The binder covers a largely hydrophobic surface on the F subunit of a vacuolar H+-transporting two-sector ATPase, formed by a leucine-rich helix, neighbouring strands and a loop near the C-terminus.

Target sequence: MERALVVGRDLFVDLWSLLGFEPIECPHPKAFGSIWNTLIEEDVSLVLLEERWFSQVPEIFKRRIEKMTRPSWVVLPSFSLPEEGGSFDG

Starting design, an 89-residue minibinder: NDDVISRLLRPLLKLAIFVANFPEQPPSEKKAFKKFIKRYLKELNDDDDDDDDDDVDDEVIKKVLKKLLKQLARNIAKAIAKLKKKKKQ

Here is the predicted structure of the unmutated complex.
């Protein structure tokens, strides 16, 4: 009965929702606090976070997340776009 | 961590099976992925037309899903490696 949630931009959230994750709407990462209580509900065991979206979340939440043992927080890269694949900006 | 790892791998398997059997998938599932693919391709092409009356060909959908599957596999493998590394520390 444990829930797995996904947060990020629309495309990231939509794909993972199709794959069975529960989408949490938070289009503006600076409003992360508005969903905090939802993300840490007792039955939530896993939260997926889109890397590019999460990078804009206030540092206080990033620090809180680093200290937590439950839920599990997993940051995944955004989907790469041919012209916006910044992985080669060396 | 083992439970988290299996919960990350399960979506990969689900997508791989879906792509492999795309013609035989339920129409509602095909429709959901088609809608997602239209949005994905729209952002890829910087197309600001939000008219969604185009039918995306099944071959295009399958090709895009295969590309996404490869990306997901790489990203999930990295995430699993990080989880295993933290567990050992």
């Amino acid at each position: 009965m444990e829930r797995a949630l996904v947060v990020g931009r629309d495309l990231f959230v939509d794909l993972w929702s199709l794959l069975g994750f529960e989408p949490i709407e938070c289009p503006h990462p600076k409003a992360f606090g508005s969903i905090w209580n939802t993300l840490i509900e007792e039955d939530v065991s896993l939260v997926l976070l889109e890397e590019r979206w999460f990078s804009q979340v206030p540092e206080i939440f990033k620090r809180r997340i680093e200290k937590m043992t439950r839920p599990s927080w997993v940051v995944l890269p955004s989907f790469s776009l041919p012209e916006e694949g910044g992985s080669f900006d060396g | 961590n083992d439970d988290v790892i299996s919960r990350l791998l399960r979506p990969l398997l689900k997508l791989a099976i879906f792509v492999a059997n795309f013609p035989e998938q339920p129409p509602s599932e095909k429709k959901a992925f088609k809608k997602f693919i239209k949005r994905y391709l729209k952002e890829l092409n910087d197309d600001d037309d939000d008219d969604d009356d185009d039918d995306v060909d099944d071959e295009v959908i399958k090709k895009v899903l295969k590309k996404l599957l490869k990306q997901l596999a790489r990203n999930i493998a990295k995430a699993i490696a990080k989880l295993k590394k933290k567990k050992k520390q």

The binder's first helix lies across target Leu46, Trp16 and Leu19, its second along target Leu11 to Leu18, and its third against target Trp16 and the loop around Phe79. Every structure and binding effect here is computed rather than measured. Each mutant is made from, and compared with, the best design so far, and substituted residues are always the binder's.

## Mutant 1

Phenylalanine goes in place of Val4, proline in place of Lys14, phenylalanine in place of Leu44 and serine in place of Ala79. Val4 and Ala79 graze the target's strands, Lys14 hydrogen-bonds to the backbone of target Leu18, and Leu44 meets target Leu81 and Pro82.

The mutant comes out far behind in the prediction, with no reliable placement on the target. Proline may disrupt the first helix, though its effect is not isolated.

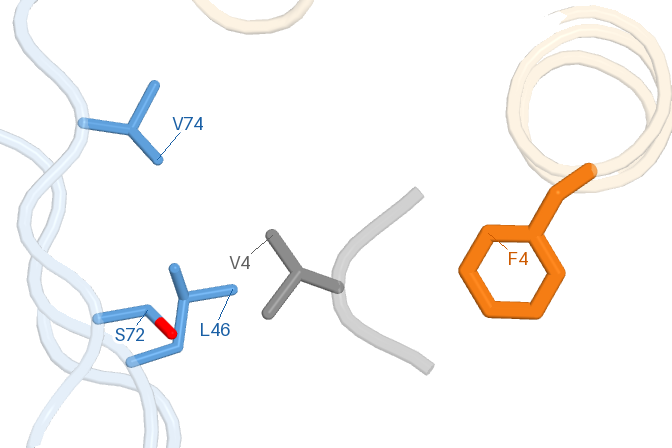
Phenylalanine (orange) in place of Val4 (gray), overlaid on the earlier pose, with target Leu46, Ser72 and Val74 (blue). Only one of the repeated predictions is pictured each time, with dashes for its possible hydrogen bonds; the description keeps to bonds found in a majority of the models.

## Mutant 2

This mutant has lysine in place of both Arg7 and Leu44, and arginine in place of both Lys67 and Asn75. Arg7 hydrogen-bonds to target Ser45, Leu44 and Asn75 touch the target's loop, and Lys67 has no stable partner.

The set is predicted to be deleterious. Lys7 loses the hydrogen bond and Lys44 only brushes target Leu81, either of which could be responsible.

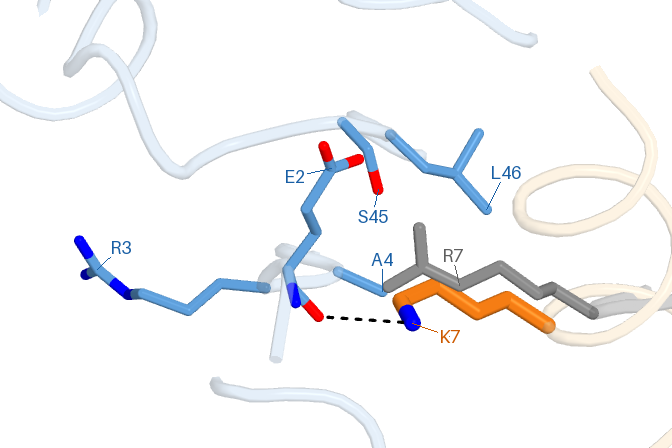
Lysine in place of Arg7, near target Ser45 and Leu46.

## Mutant 3

Methionine stands in place of Arg7, which contacts target Ser45 and Leu46, and arginine in place of Lys14, which contacts target Leu18 and Leu19.

The pair is expected to enhance affinity and is carried forward. Both positions lose hydrogen bonds, but Met7 spreads over target Glu2, Arg3, Ala4 and Leu46, and binder Val4 and Leu8 settle against that leucine. These strands probably favor nonpolar packing.

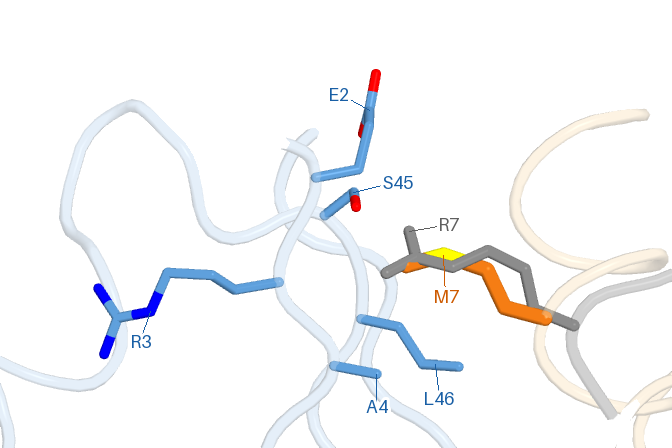
Methionine in place of Arg7, with target Glu2, Arg3, Ala4 and Leu46.

## Mutant 4

Phenylalanine appears in place of both Leu44, which meets target Leu81 and Pro82, and Leu72, which rests against target Trp16 and Phe79.

The change is predicted to be neutral and is not kept. Phe72 also reaches target Leu15 and Leu19, so a ring apparently fits here, though the added contact brings no net gain.

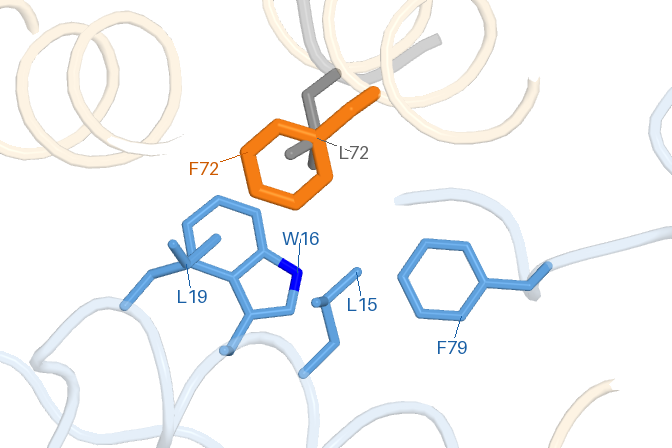
Phenylalanine in place of Leu72, among target Leu15, Trp16, Leu19 and Phe79.

## Mutant 5

The substitutions are histidine in place of Pro11, valine in place of Arg14, histidine in place of Gln71 and isoleucine in place of Leu72. Pro11 and Leu72 touch target Trp16, Arg14 touches target Leu19, and Gln71 hydrogen-bonds to target Ser80.

Affinity is expected to fall sharply, and no dependable complex emerges. Histidine may crowd position 11, and the β-branched valine and isoleucine may weaken their helices.

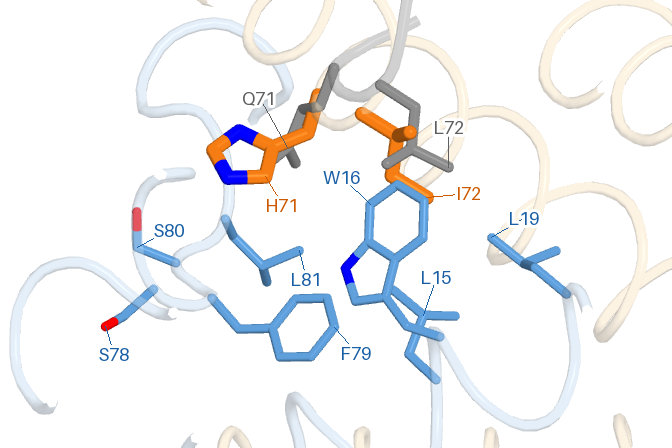
Isoleucine in place of Leu72 and histidine in place of Gln71, near target Trp16, Phe79 and Ser80.

## Mutant 6

Tryptophan goes in place of Ala32, isoleucine in place of Leu44, leucine in place of Asn75 and threonine in place of Leu83. The originals lie by target Leu18, Leu81, Pro77 and Val74 respectively.

The combination is predicted to be strongly deleterious. The binder's position becomes uncertain, so contacts cannot identify the cause.

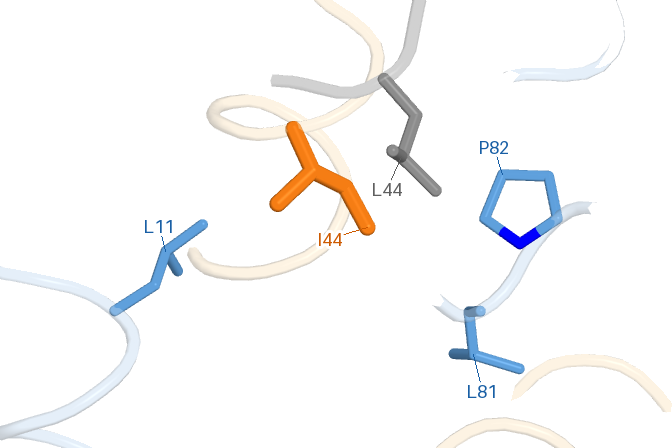
Isoleucine in place of Leu44, overlaid on the earlier pose, with target Leu11, Leu81 and Pro82.

## Mutant 7

Threonine stands in place of Val4, which touches target Leu46 and Ser72, and leucine in place of Met7, which covers target Glu2 to Ala4 and Leu46.

The mutant comes out level in the prediction and is set aside. Thr4 adds a hydrogen bond to target Ser72, while Leu7 keeps only target Ala4 and Leu46. Gain and loss may cancel.

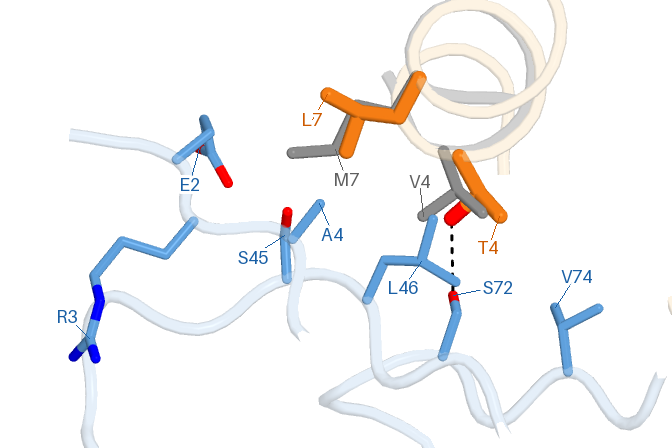
Leucine in place of Met7 and threonine in place of Val4, with target Ala4, Leu46 and Ser72.

## Mutant 8

Here valine is in place of Ala32, lysine in place of Phe36, methionine in place of Tyr40 and asparagine in place of Leu72. Ala32 skims target Leu18, Phe36 covers target Leu11, Asp14, Leu15 and Leu18, and Tyr40 and Leu72 both meet target Phe79.

The prediction puts it far behind. Lys36 retains only target Asp14, Met40 cannot supply tyrosine's hydrogen bond to target Ser80, and Asn72 loses target Trp16. Putting polar groups in the hydrophobic centre is the likely cost.

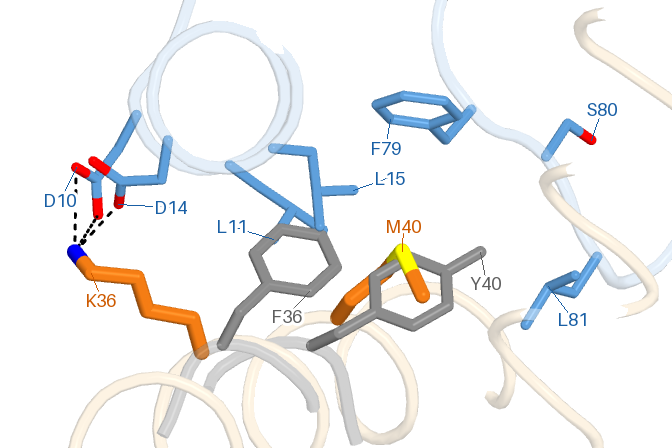
Methionine in place of Tyr40 and lysine in place of Phe36, with target Leu11, Asp14 and Leu81.

## Mutant 9

Phenylalanine comes in place of Val64, which has no lasting target contact, and tyrosine in place of Leu68, which leans on target Phe79.

The pair is expected to reduce affinity greatly. Both rings reach target Phe79, but binder Tyr40 loses its hydrogen bond to target Ser80, suggesting that their bulk disturbs the loop's fit.

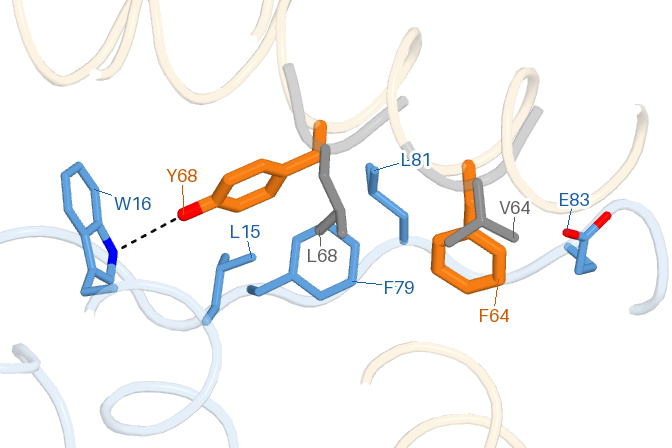
Tyrosine in place of Leu68 and phenylalanine in place of Val64, with target Leu15, Phe79 and Leu81.

## Mutant 10

This mutant carries tyrosine in place of Ala32 and leucine in place of Phe33. Both originals touch target Leu18, the alanine only lightly.

It is predicted to be strongly deleterious. Both new side chains sit against target Leu18, so the contacts leave the drop unexplained.

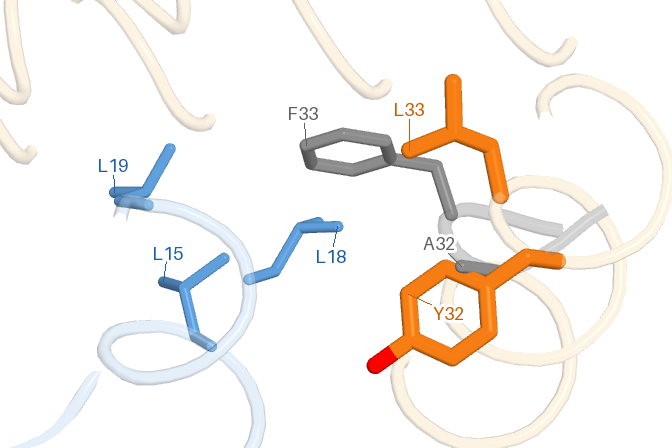
Leucine in place of Phe33 and tyrosine in place of Ala32, with target Leu15, Leu18 and Leu19.

## Mutant 11

Valine goes in place of Leu8, methionine in place of Arg14, tryptophan in place of Tyr40 and arginine in place of Val64. Leu8 touches target Leu46 and Val74, Arg14 target Leu19, and Tyr40 target Leu11 and the loop; Val64 has no regular partner.

The mutant falls far behind in the prediction, with no convincing binding mode. Tryptophan, larger than tyrosine and lacking its hydroxyl, is one possible cause.

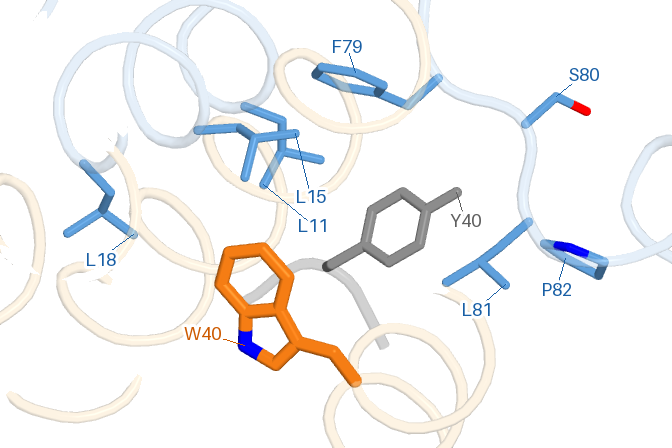
Tryptophan in place of Tyr40, overlaid on the earlier pose, with target Leu11, Phe79 and Ser80.

## Mutant 12

Tyrosine stands in place of Arg14, which lies on target Leu19, and valine in place of Ile76, which lies on target Trp16.

The pair is predicted to be beneficial and joins the best design so far. Both positions keep their partners, and binder Leu72 gains target Leu15. The ring may cover target Leu19 better, or the smaller valine may let the third helix sit closer.

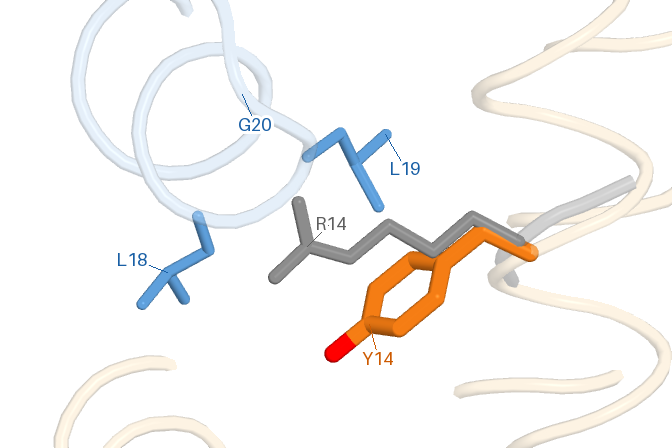
Tyrosine in place of Arg14, beside target Leu18, Leu19 and Gly20.

## Mutant 13

The substitutions are valine in place of Asp3, alanine in place of both Pro11 and Leu44, and glutamate in place of Gln71. Asp3 lies near target Glu2, Pro11 touches target Trp16, Leu19 and Phe21, Leu44 meets target Leu81, and Gln71 hydrogen-bonds to target Ser80.

This mutant comes out ahead in the prediction, and all four are kept. Val3 rests against target Glu2, Ala11 against target Trp16 and Leu19, and Ala44 against target Pro82. Glu71 preserves the hydrogen bonds and adds contact with target Phe79. Relief of repulsion between two acids and a more regular helix without proline may both contribute.

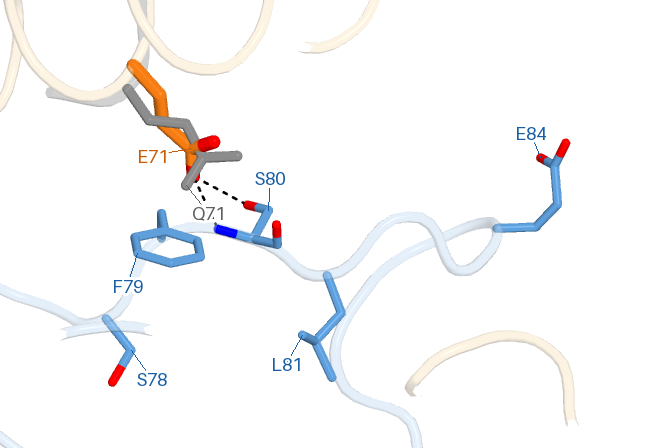
Glutamate in place of Gln71, with target Phe79, Ser80 and Leu81.

## Mutant 14

Methionine comes in place of Phe36, which spans the target's helix and Phe79, and asparagine in place of Ala44, which touches target Pro82.

Together they are expected to reduce affinity. Met36 holds the helix but misses target Phe79, Asn44 has no stable partner, and binder Tyr40 loses its hydrogen bond. A looser hold on the loop seems responsible.

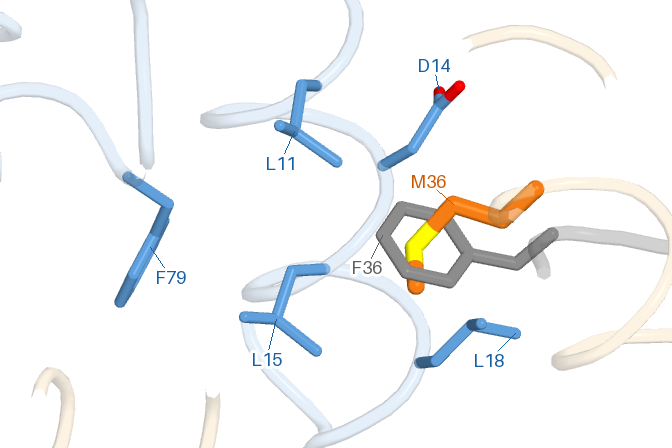
Methionine in place of Phe36, with target Leu11, Leu15, Leu18 and Phe79.

## Mutant 15

Tyrosine goes in place of Leu72, which nestles among target Leu15, Trp16 and Phe79, and phenylalanine in place of Leu83, which meets target Val74.

The predicted effect is strongly deleterious. Tyr72 hydrogen-bonds to target Trp16 and the backbone of target Pro77, yet the first helix loses contact with target Glu2 and Ser72. Since phenylalanine is tolerated at position 72, the added hydroxyl or the larger Phe83 may shift the binder.

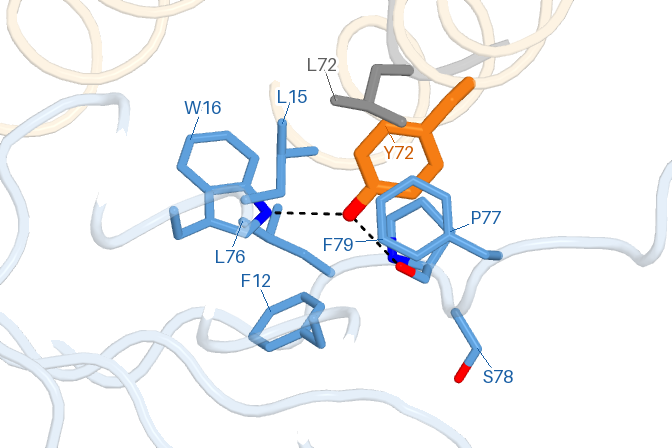
Tyrosine in place of Leu72, with the old binder overlaid on the new pose, near target Trp16, Pro77 and Phe79.

## Mutant 16

Alanine stands in place of Pro23, tyrosine in place of Phe33, glycine in place of Asp46 and aspartate in place of Asn75. Phe33 touches target Leu18 and Leu19, Asn75 touches target Pro77, and the others have no lasting contact.

The set is predicted to be neutral and is not adopted. Tyr33 keeps target Leu18 and Asp75 keeps target Pro77, probably because their shapes change little.

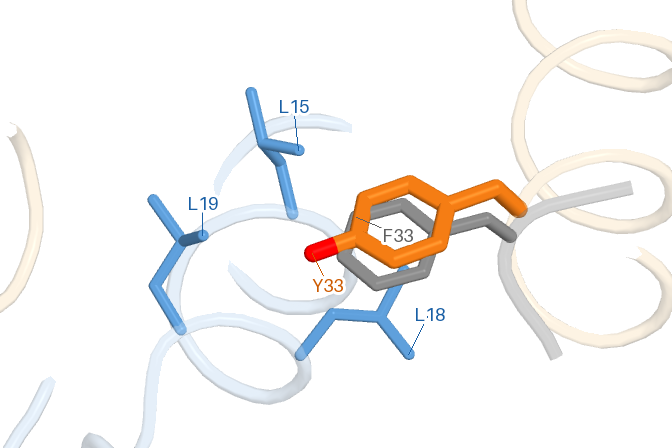
Tyrosine in place of Phe33, with target Leu15, Leu18 and Leu19.

## What the target wants

The best design overall is mutant 13, which includes the substitutions of mutants 3 and 12 and comes out far ahead of the start in the prediction.

Final sequence: NDVVISMLLRALLYLAIFVANFPEQPPSEKKAFKKFIKRYLKEANDDDDDDDDDDVDDEVIKKVLKKLLKELARNVAKAIAKLKKKKKQ

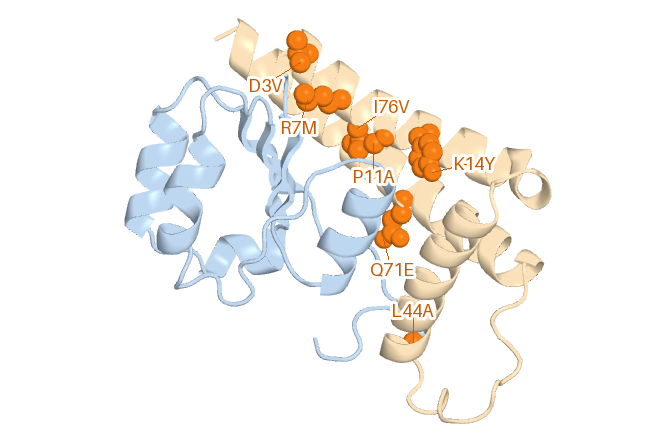
The final complex, with the target pale blue, the binder pale orange and side chains that differ from the start as orange spheres.

The predictions favor a hydrophobic centre, with binder Phe33, Phe36, Leu68, Leu72 and Val76 covering the target's helical leucines, Trp16 and Phe79. At the rim, binder Tyr40 and Glu71 hydrogen-bond to target Ser80, and binder Arg39 forms a salt bridge with target Asp14. Along the binder's first helix, they favor nonpolar residues at positions 3 and 7, a small one at 11 and tyrosine at 14, though each arrives alongside other substitutions.

They disfavor designs with polar replacements at binder positions 36, 44 and 72, proline at 14, or added bulk at 32, 64 and 68. Extra contacts alone are no guarantee of better predicted affinity, especially when existing ones are lost.